Designing a small helical binder for TsaE

How can a small protein hold on to a surface crowded with negative charge? The site in question, on the tRNA threonylcarbamoyladenosine biosynthesis protein TsaE from Tepidicaulis, mixes glutamates and aspartates with leucines, prolines and a tyrosine. A binder must bury nonpolar surface there without stripping water from charges it cannot satisfy.

The target sequence: MMDEQVILPDMTGAYEAVLPDEAATRALGRALAGLVEPGDLIALWGDLGMGKSVLARALIQEAQRLAGGQVEDVPSPTFTLVQTYEAGGLSLAHFDLYRIGAPEEIYELGLDEALETGAALIEWPGRLEDLLPEERLDILIEERDKERAARLKGPARLIEGVRAALRQKRPAGEK

The starting binder, 74 residues long: SLERRIVLAFLKFQIRWNKRRLRRSGRPDPELAAAIAELEALREELLRDPSEETVRRVRERTREIVREVNRAAR

Modelled complex:
């Protein structure tokens, strides 16, 4: 066995949110938009079609809306590997590493600058192998028995904020 | 070369990222401090000597240091 890549992070103890439809995925993205700060790195795990780009788009668009500026289209940067957005004074860098050649190339794409002035959203973070920073939020989107769910593990600030935001969206009268 | 630029960018990121970690921890961490110092020395070495052999050696050592630092961060 030559070189075996660790694709999935250890999600022991992760907070789980059920995603019954695409609107729930967007709601998760919007919840994070109100919570991200400069230096936050969000690693988006999951197979093709699980909603990683939907979540990233919702996060970026909501952050721009909250800042009061123009809300842009947010296509996945499949060929450019990165696209940066401004939401007020917060920079948001959306990385799609599916086509990255070598893990170190992410640093020529400006990850360090992105983290100084804002947050980074990384699709296909496993392509970074052992270079993926340990201080991060991992979000794993997967489907089991036709039920999609997101598992979140990372800074308590982000986990607790998401839990609170998603709870506030429940119907009136629920305890 | 392209590889050299990538390795220099990698070193720049790792130095800044780990200095930030050290400041945020608020505790002495001599192993992390030593790792940062070694990364800085590797960057200076590569700036002085851009040969292909030095790029390859620095790249390999930098990855090793990063693995050690990331493992210890748990």
């Amino acid at each position: 066995m030559m070189d075996e890549q660790v694709i999935l992070p250890d999600m022991t103890g992760a907070y789980e949110a059920v995603l019954p439809d695409e609107a729930a995925t967007r709601a998760l993205g919007r919840a994070l938009a109100g919570l991200v700060e400069p230096g936050d790195l969000i690693a988006l795990w999951g197979d093709l079609g699980m909603g990683k780009s939907v979540l990233a788009r919702a996060l970026i668009q909501e952050a721009q809306r909250l800042a009061g500026g123009q809300v842009e289209d947010v296509p996945s940067p499949t060929f450019t590997l990165v696209q940066t957005y401004e939401a007020g004074g917060l920079s948001l860098a959306h990385f799609d590493l599916y086509r990255i050649g070598a893990p170190e190339e992410i640093y020529e794409l400006g990850l360090d600058e992105a983290l100084e002035t804002g947050a980074a959203l990384i699709e296909w973070p496993g392509r970074l192998e052992d270079l993926l920073p340990e201080e991060r939020l991992d979000i794993l989107i997967e489907e089991r028995d036709k039920e999609r769910a997101a598992r979140l593990k990372g800074p308590a600030r982000l986990i607790e904020g998401v839990r609170a935001a998603l709870r506030q969206k429940r119907p009136a009268g629920e305890k | 070369s392209l590889e050299r630029r990538i390795v220099l960018a990698f070193l720049k990121f790792q130095i800044r990222w780990n200095k930030r970690r050290l400041r945020r921890s608020g505790r002495p961490d001599p192993e992390l401090a030593a790792a940062i110092a070694e990364l800085e020395a590797l960057r200076e070495e590569l700036l002085r000597d851009p040969s292909e052999e030095t790029v390859r050696r620095v790249r390999e050592r930098t990855r090793e240091i990063v693995r050690e630092v990331n493992r210890a961060a748990r």

Every structure and every effect on binding here comes from computation, so each is a plausible estimate and none is a measurement. Each mutant is made from the running best and replaces it only if it does better. Mutations are always in the binder, and residues numbered above 100 always belong to the target.

1. What happens with F13→Y, in the first helix, and R74→Q, at the binder's tail? The starting design has no reliable placement on the target, so neither old residue has known partners. The pair is predicted to impair binding. The mutant finds no settled position either, leaving no contacts to explain the difference.

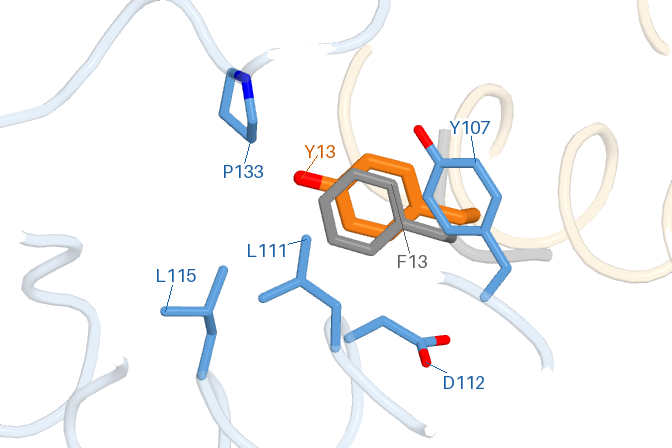
F13→Y near target Y107, L111, D112, L115 and P133, with the old side chain in gray, the new one in orange and the target's residues in blue. Each close-up shows one of several predicted models, with close polar atoms joined by dashes; the text follows the consensus of the predictions, so the two can differ.

2. How about R16→Y in the first helix and E52→P in the third, again with no known contacts to start from? Together they are predicted to improve binding, and this mutant becomes the running best. The binder now docks, with Y16 against target E116 and P52 making no lasting contact. The ring may offer a useful packing surface, and proline may steady the start of its helix, but their effects cannot be separated here.

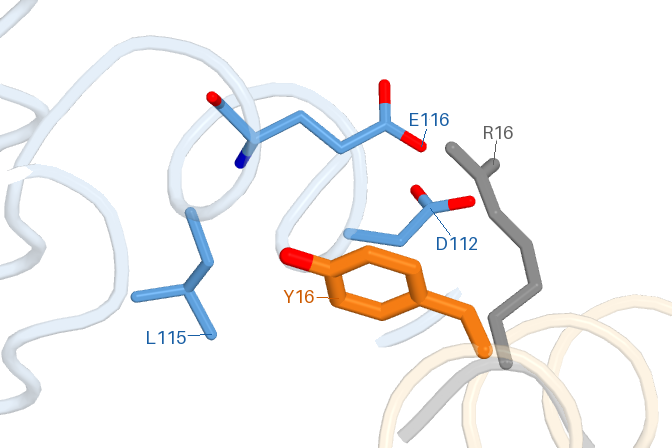
R16→Y beside target D112, L115 and E116.

3. Binder I6 rests on target E104, E105 and E108, while R67 forms a salt bridge with D130. What do I6→L and R67→H do? They are predicted to diminish binding. L6 reaches only E108, H67 offers D130 a hydrogen bond in place of the salt bridge, and binder R5 stops packing on E108. A poorer fit and the loss of a charge pair could both contribute.

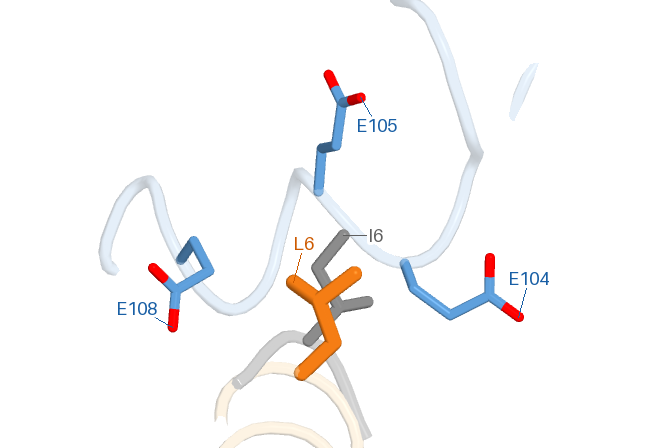
I6→L beside target E104, E105 and E108.

4. Binder F10 lies against target E104, Y107 and L131, and Y16 against E116. What follows from F10→A with Y16→R? Binding is predicted to diminish sharply, and the model can no longer place the binder reliably. Alanine probably leaves a gap where the ring met the target's tyrosine and leucine, though the return to arginine at 16 may share the blame.

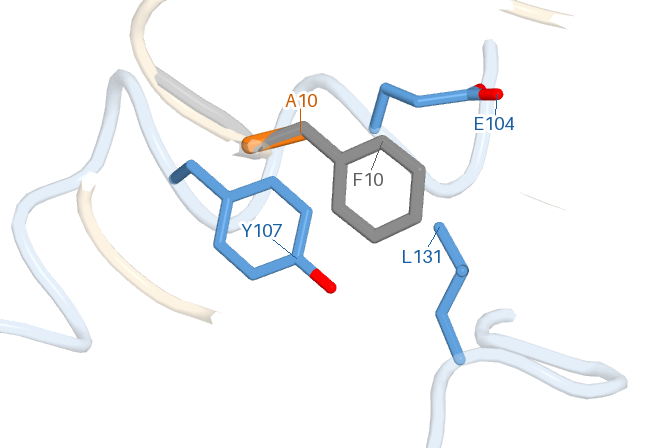
F10→A beside target E104, Y107 and L131.

5. What if R5→H and W17→H come together? Binder R5 pairs with target E108, and W17 covers L115, P133 and E135. This mutant is predicted to impair binding severely, and it has no dependable docking position. Histidine is mostly uncharged at neutral pH and is smaller and more polar than tryptophan, so it plausibly replaces neither side chain well.

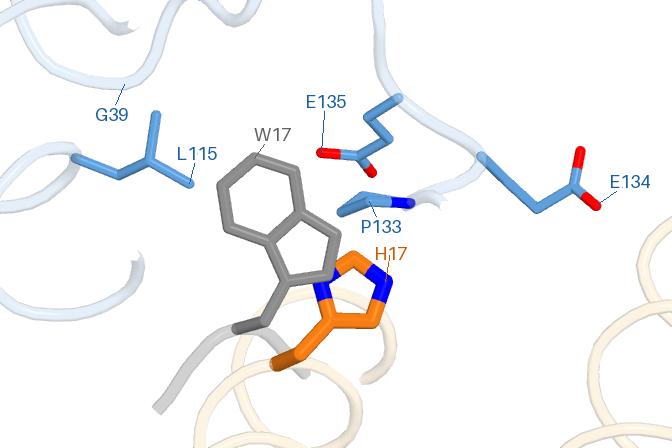
W17→H among target G39, L115, P133, E134 and E135.

6. How does Y16→R fare alongside S51→G, when Y16 touches target E116 and S51 sits in a loop with no regular partner? The combination is predicted to diminish binding. R16 forms salt bridges with D112 and E116, yet binder R5 and I6 lose their packing on E108, and R20 loses its bridge to E135. Perhaps the new charge pairs shift the helix, or the glycine loosens the fold. Added salt bridges evidently do not guarantee a better design.

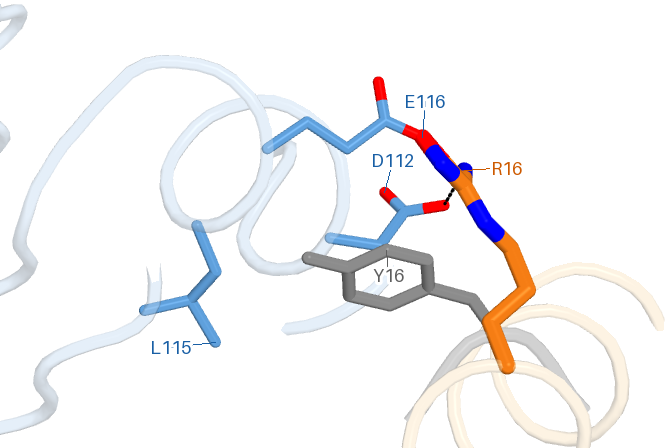
Y16→R beside target D112, L115 and E116.

7. Binder F10 meets target E104, Y107 and L131, and R63 both pairs with E104 and leans on L131. What comes of F10→L and R63→P? The prediction is that they impair binding, and the docking becomes uncertain. Leucine lacks the flat face of the ring, while proline removes a charge and is likely to distort the middle of the third helix.

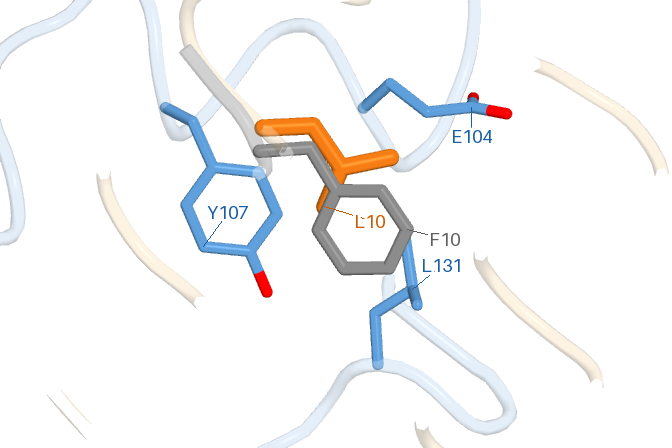
F10→L beside target E104, Y107 and L131.

8. And K12→L with Y16→S, where K12 bridges to target D112 and Y16 lies on E116? These are predicted to diminish binding greatly. No trustworthy arrangement emerges. Leucine cannot answer the aspartate's charge and serine offers little surface, so this edge of the interface probably loses neighboring supports at once.

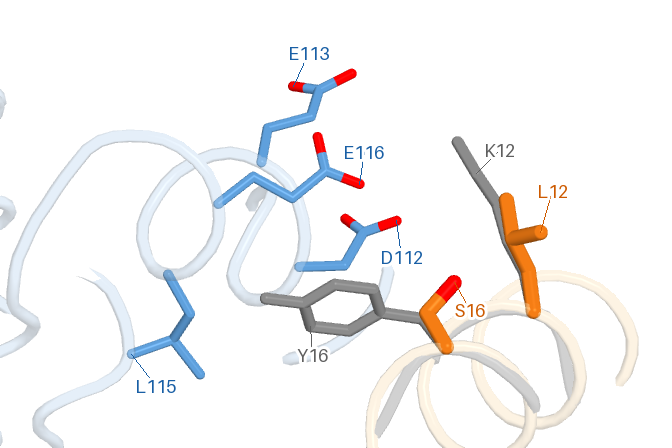
Y16→S and K12→L near target D112, E113, L115 and E116, with the mutant laid onto the earlier design's pose.

9. Binder A9 sits against target Y107, so what does A9→G do by itself? Removing this methyl group is predicted to impair binding. G9 only grazes the tyrosine. The methyl probably fills a small space against the ring, and glycine also tends to destabilize a helix.

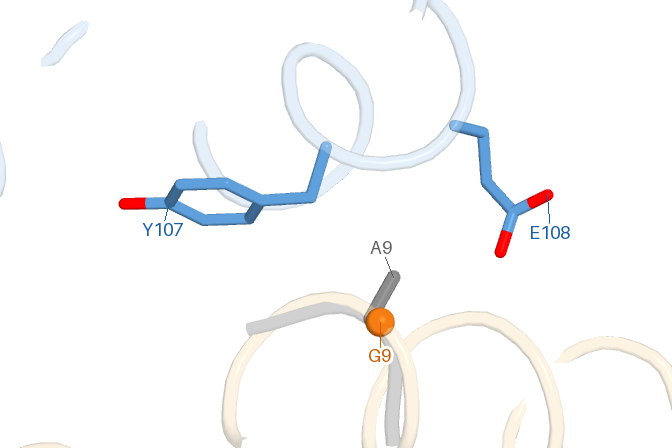
A9→G beside target Y107 and E108.

10. What is the effect of R63→L alone, given that R63 pairs with target E104 and packs against L131? It is predicted to diminish binding. L63 keeps the contact with L131 but cannot form the salt bridge, and binder I6 slips off E108. Arginine seems to serve twice here, with its hydrocarbon stem against the leucine and its charged tip at the glutamate.

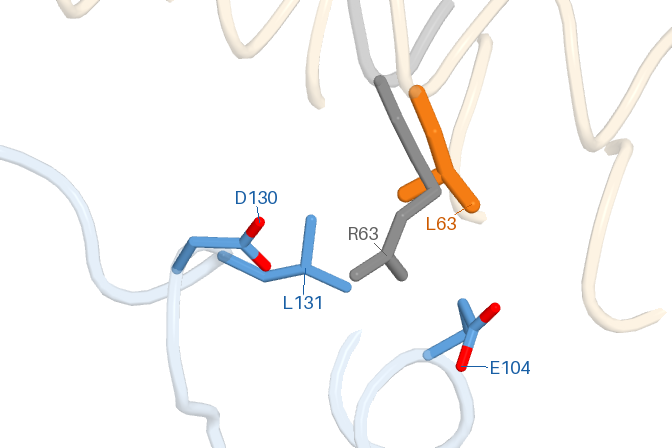
R63→L beside target E104, D130 and L131.

11. Suppose K12→R joins Y16→R, replacing the partners of target D112 and E116. How does that mutant compare? It is predicted to impair binding, and it cannot be docked with confidence. R16 also appears in the unfavorable mutants 4 and 6, so it may be the problem, but K12→R is not cleared: the same charge comes in a different shape.

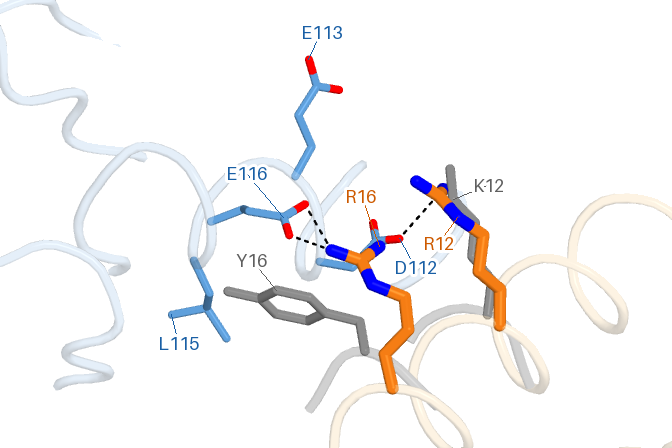
Y16→R and K12→R near target D112, E113, L115 and E116.

12. Binder F10 touches target E104, Y107 and L131, and W17 touches L115, P133 and E135. What about F10→M with W17→N? Binding is predicted to diminish, with no well-defined complex. Flexible methionine and small, polar asparagine probably cover the target's nonpolar patch less well than the rings do, though their shares are unknown.

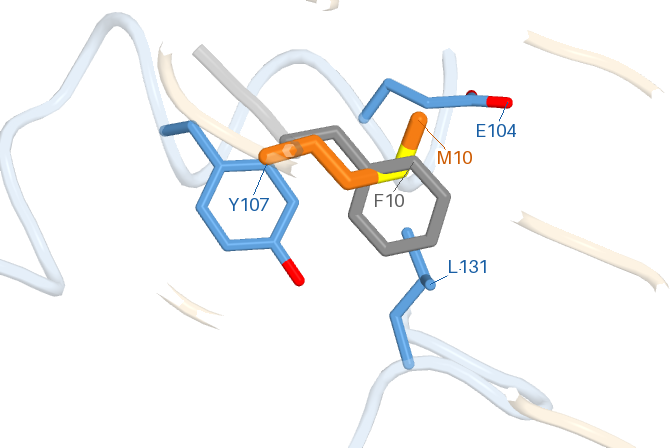
F10→M beside target E104, Y107 and L131.

13. In the third helix, R67 pairs with target D130 and A73 rests on E134. Where do R67→S and A73→N lead? They are predicted to impair binding heavily, and the binder's position becomes doubtful. Serine is too short and uncharged to replace the salt bridge, and asparagine may fit poorly where alanine sat. Either could loosen this helix from the target's loop.

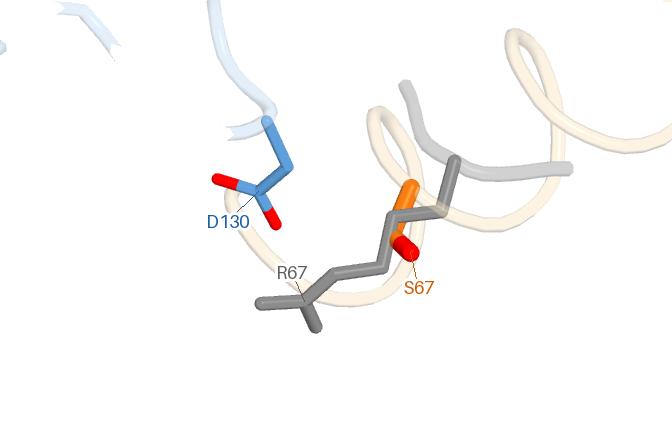
R67→S beside target D130.

14. What do Q14→R and Y16→W bring, when Q14 just brushes target Y107 and Y16 lies on E116? Predicted binding is essentially unchanged, so the running best stays. W16 spreads over D112, L115 and E116, while R14 only skims Y107, L131 and P133. Binder R21 takes over the bridge to E135 from R20 and R24, and I6 leaves E108. Gains and losses may simply cancel.

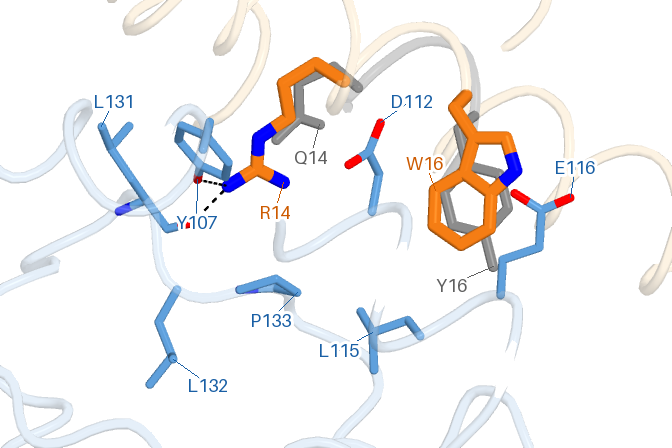
Y16→W and Q14→R near target Y107, D112, L115, E116, L131 and P133.

15. How does Y16→W behave with F10→R, replacing the rings that meet target E116 and the group of E104, Y107 and L131? This pairing is predicted to diminish binding drastically, and no convincing placement survives. Since W16 is tolerated in mutant 14, suspicion falls on R10. Despite the nearby glutamate, it would put a charge against a largely nonpolar surface.

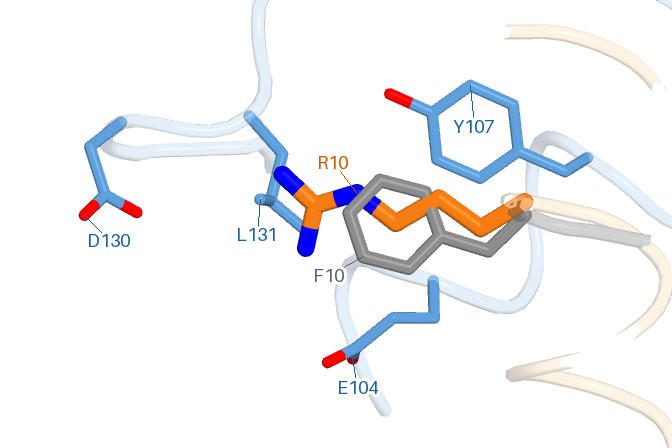
F10→R near target E104, Y107, D130 and L131, with the mutant laid onto the earlier design's pose.

16. Binder R21 hardly reaches target E135, and V58, in the third helix, has no consistent target contact. What should we expect of R21→T and V58→I? They are predicted to boost binding greatly, and both pass into the new running best. T21 is just as marginal, I58 also stays clear of the target, and W17 stops packing on E135. These contacts do not explain the gain; better packing within the binder is one possibility.

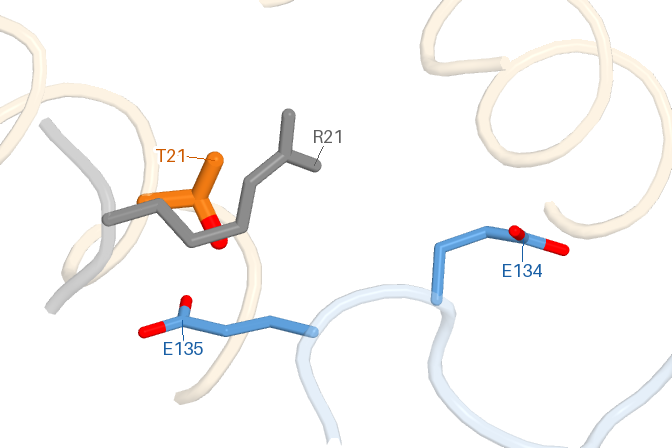
R21→T near target E134 and E135.

17. In this running best, Q14 makes a hydrogen bond to target Y107. What does Q14→W do on its own? It is predicted to improve binding markedly and is carried forward. W14 keeps a hydrogen bond to Y107 and adds packing on both Y107 and P133. Binder N70 gains hydrogen bonds to the backbone of L132 and E134, while R63 gives up bridges to E129 and D130. Tryptophan probably suits this spot because it combines a hydrogen bond donor with a broad nonpolar face.

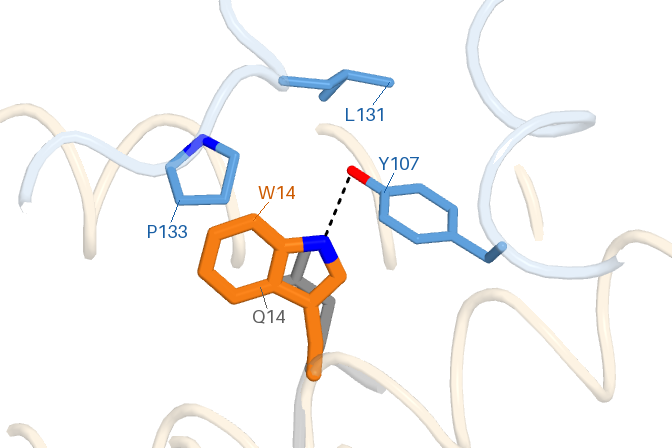
Q14→W beside target Y107, L131 and P133.

18. Binder N70 hydrogen bonds to the backbone of target D130, L132 and E134 and lies against E134. What does the extra methylene of N70→Q do? It is predicted to leave binding about the same, and N70 is retained. Q70 loses the bond to D130 but adds packing on P133, while binder R59 and R63 stop packing on E104 and L131, respectively. Either amide appears able to engage this loop.

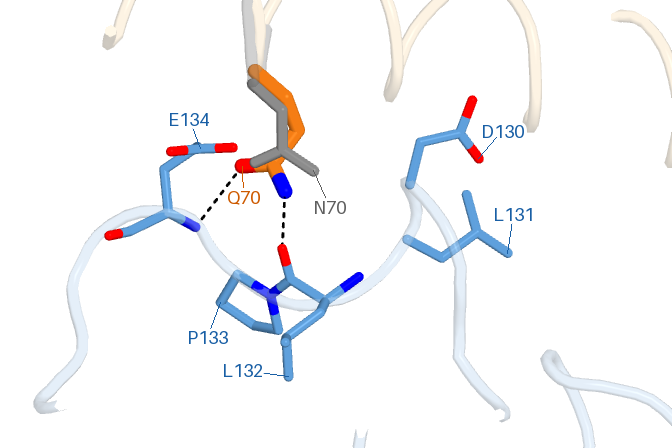
N70→Q beside target D130, L131, L132, P133 and E134.

The best design overall is mutant 17, which carries Q14→W, R16→Y, R21→T, E52→P and V58→I. It docks confidently and is predicted to bind far better than the start.

Its sequence: SLERRIVLAFLKFWIYWNKRTLRRSGRPDPELAAAIAELEALREELLRDPSPETVRRIRERTREIVREVNRAAR

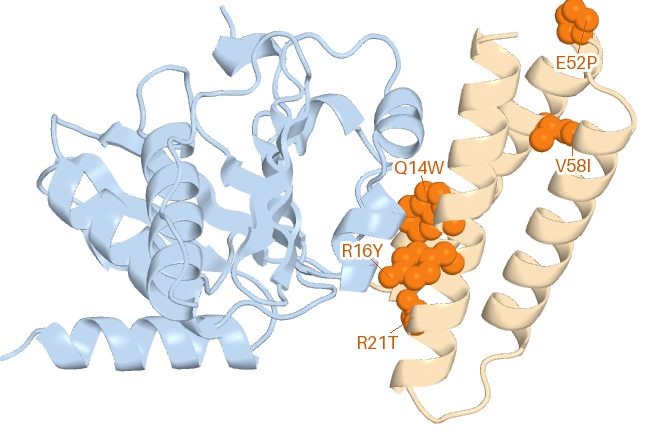
The whole final complex, with the target in pale blue, the binder in pale orange and the side chains that differ from the start as orange spheres.

So what does this target want? The predictions favor an aromatic center on the binder's first helix: F10 against target Y107 and L131, F13 across Y107, L111, L115 and P133, W14 on Y107 and P133, and W17 on L115 and P133. Beside these, they favor alanine at 9 and a ring at 16, facing D112 and E116. Single mutations support W14 and A9 directly, whereas the case for the other rings rests on paired mutations and modelled contacts.

Around that center, the predictions favor positive side chains that each reach an acid: binder R5 to target E108, K12 to D112, R20 to E135, R63 to E104, R67 to D130 and R74 to E134. Binder I6 packs on E104 and E105, and an amide at 70 holds the backbone of the target's loop. T21, P52 and I58 are worth keeping, although their separate roles are unresolved.

The predictions argue against shrinking the rings, placing glycine at 9 or proline within the third helix, and removing the charge at 63 or, less certainly, at 5, 12 or 67. They also discourage arginine at 10 or 16, however inviting the nearby acids look.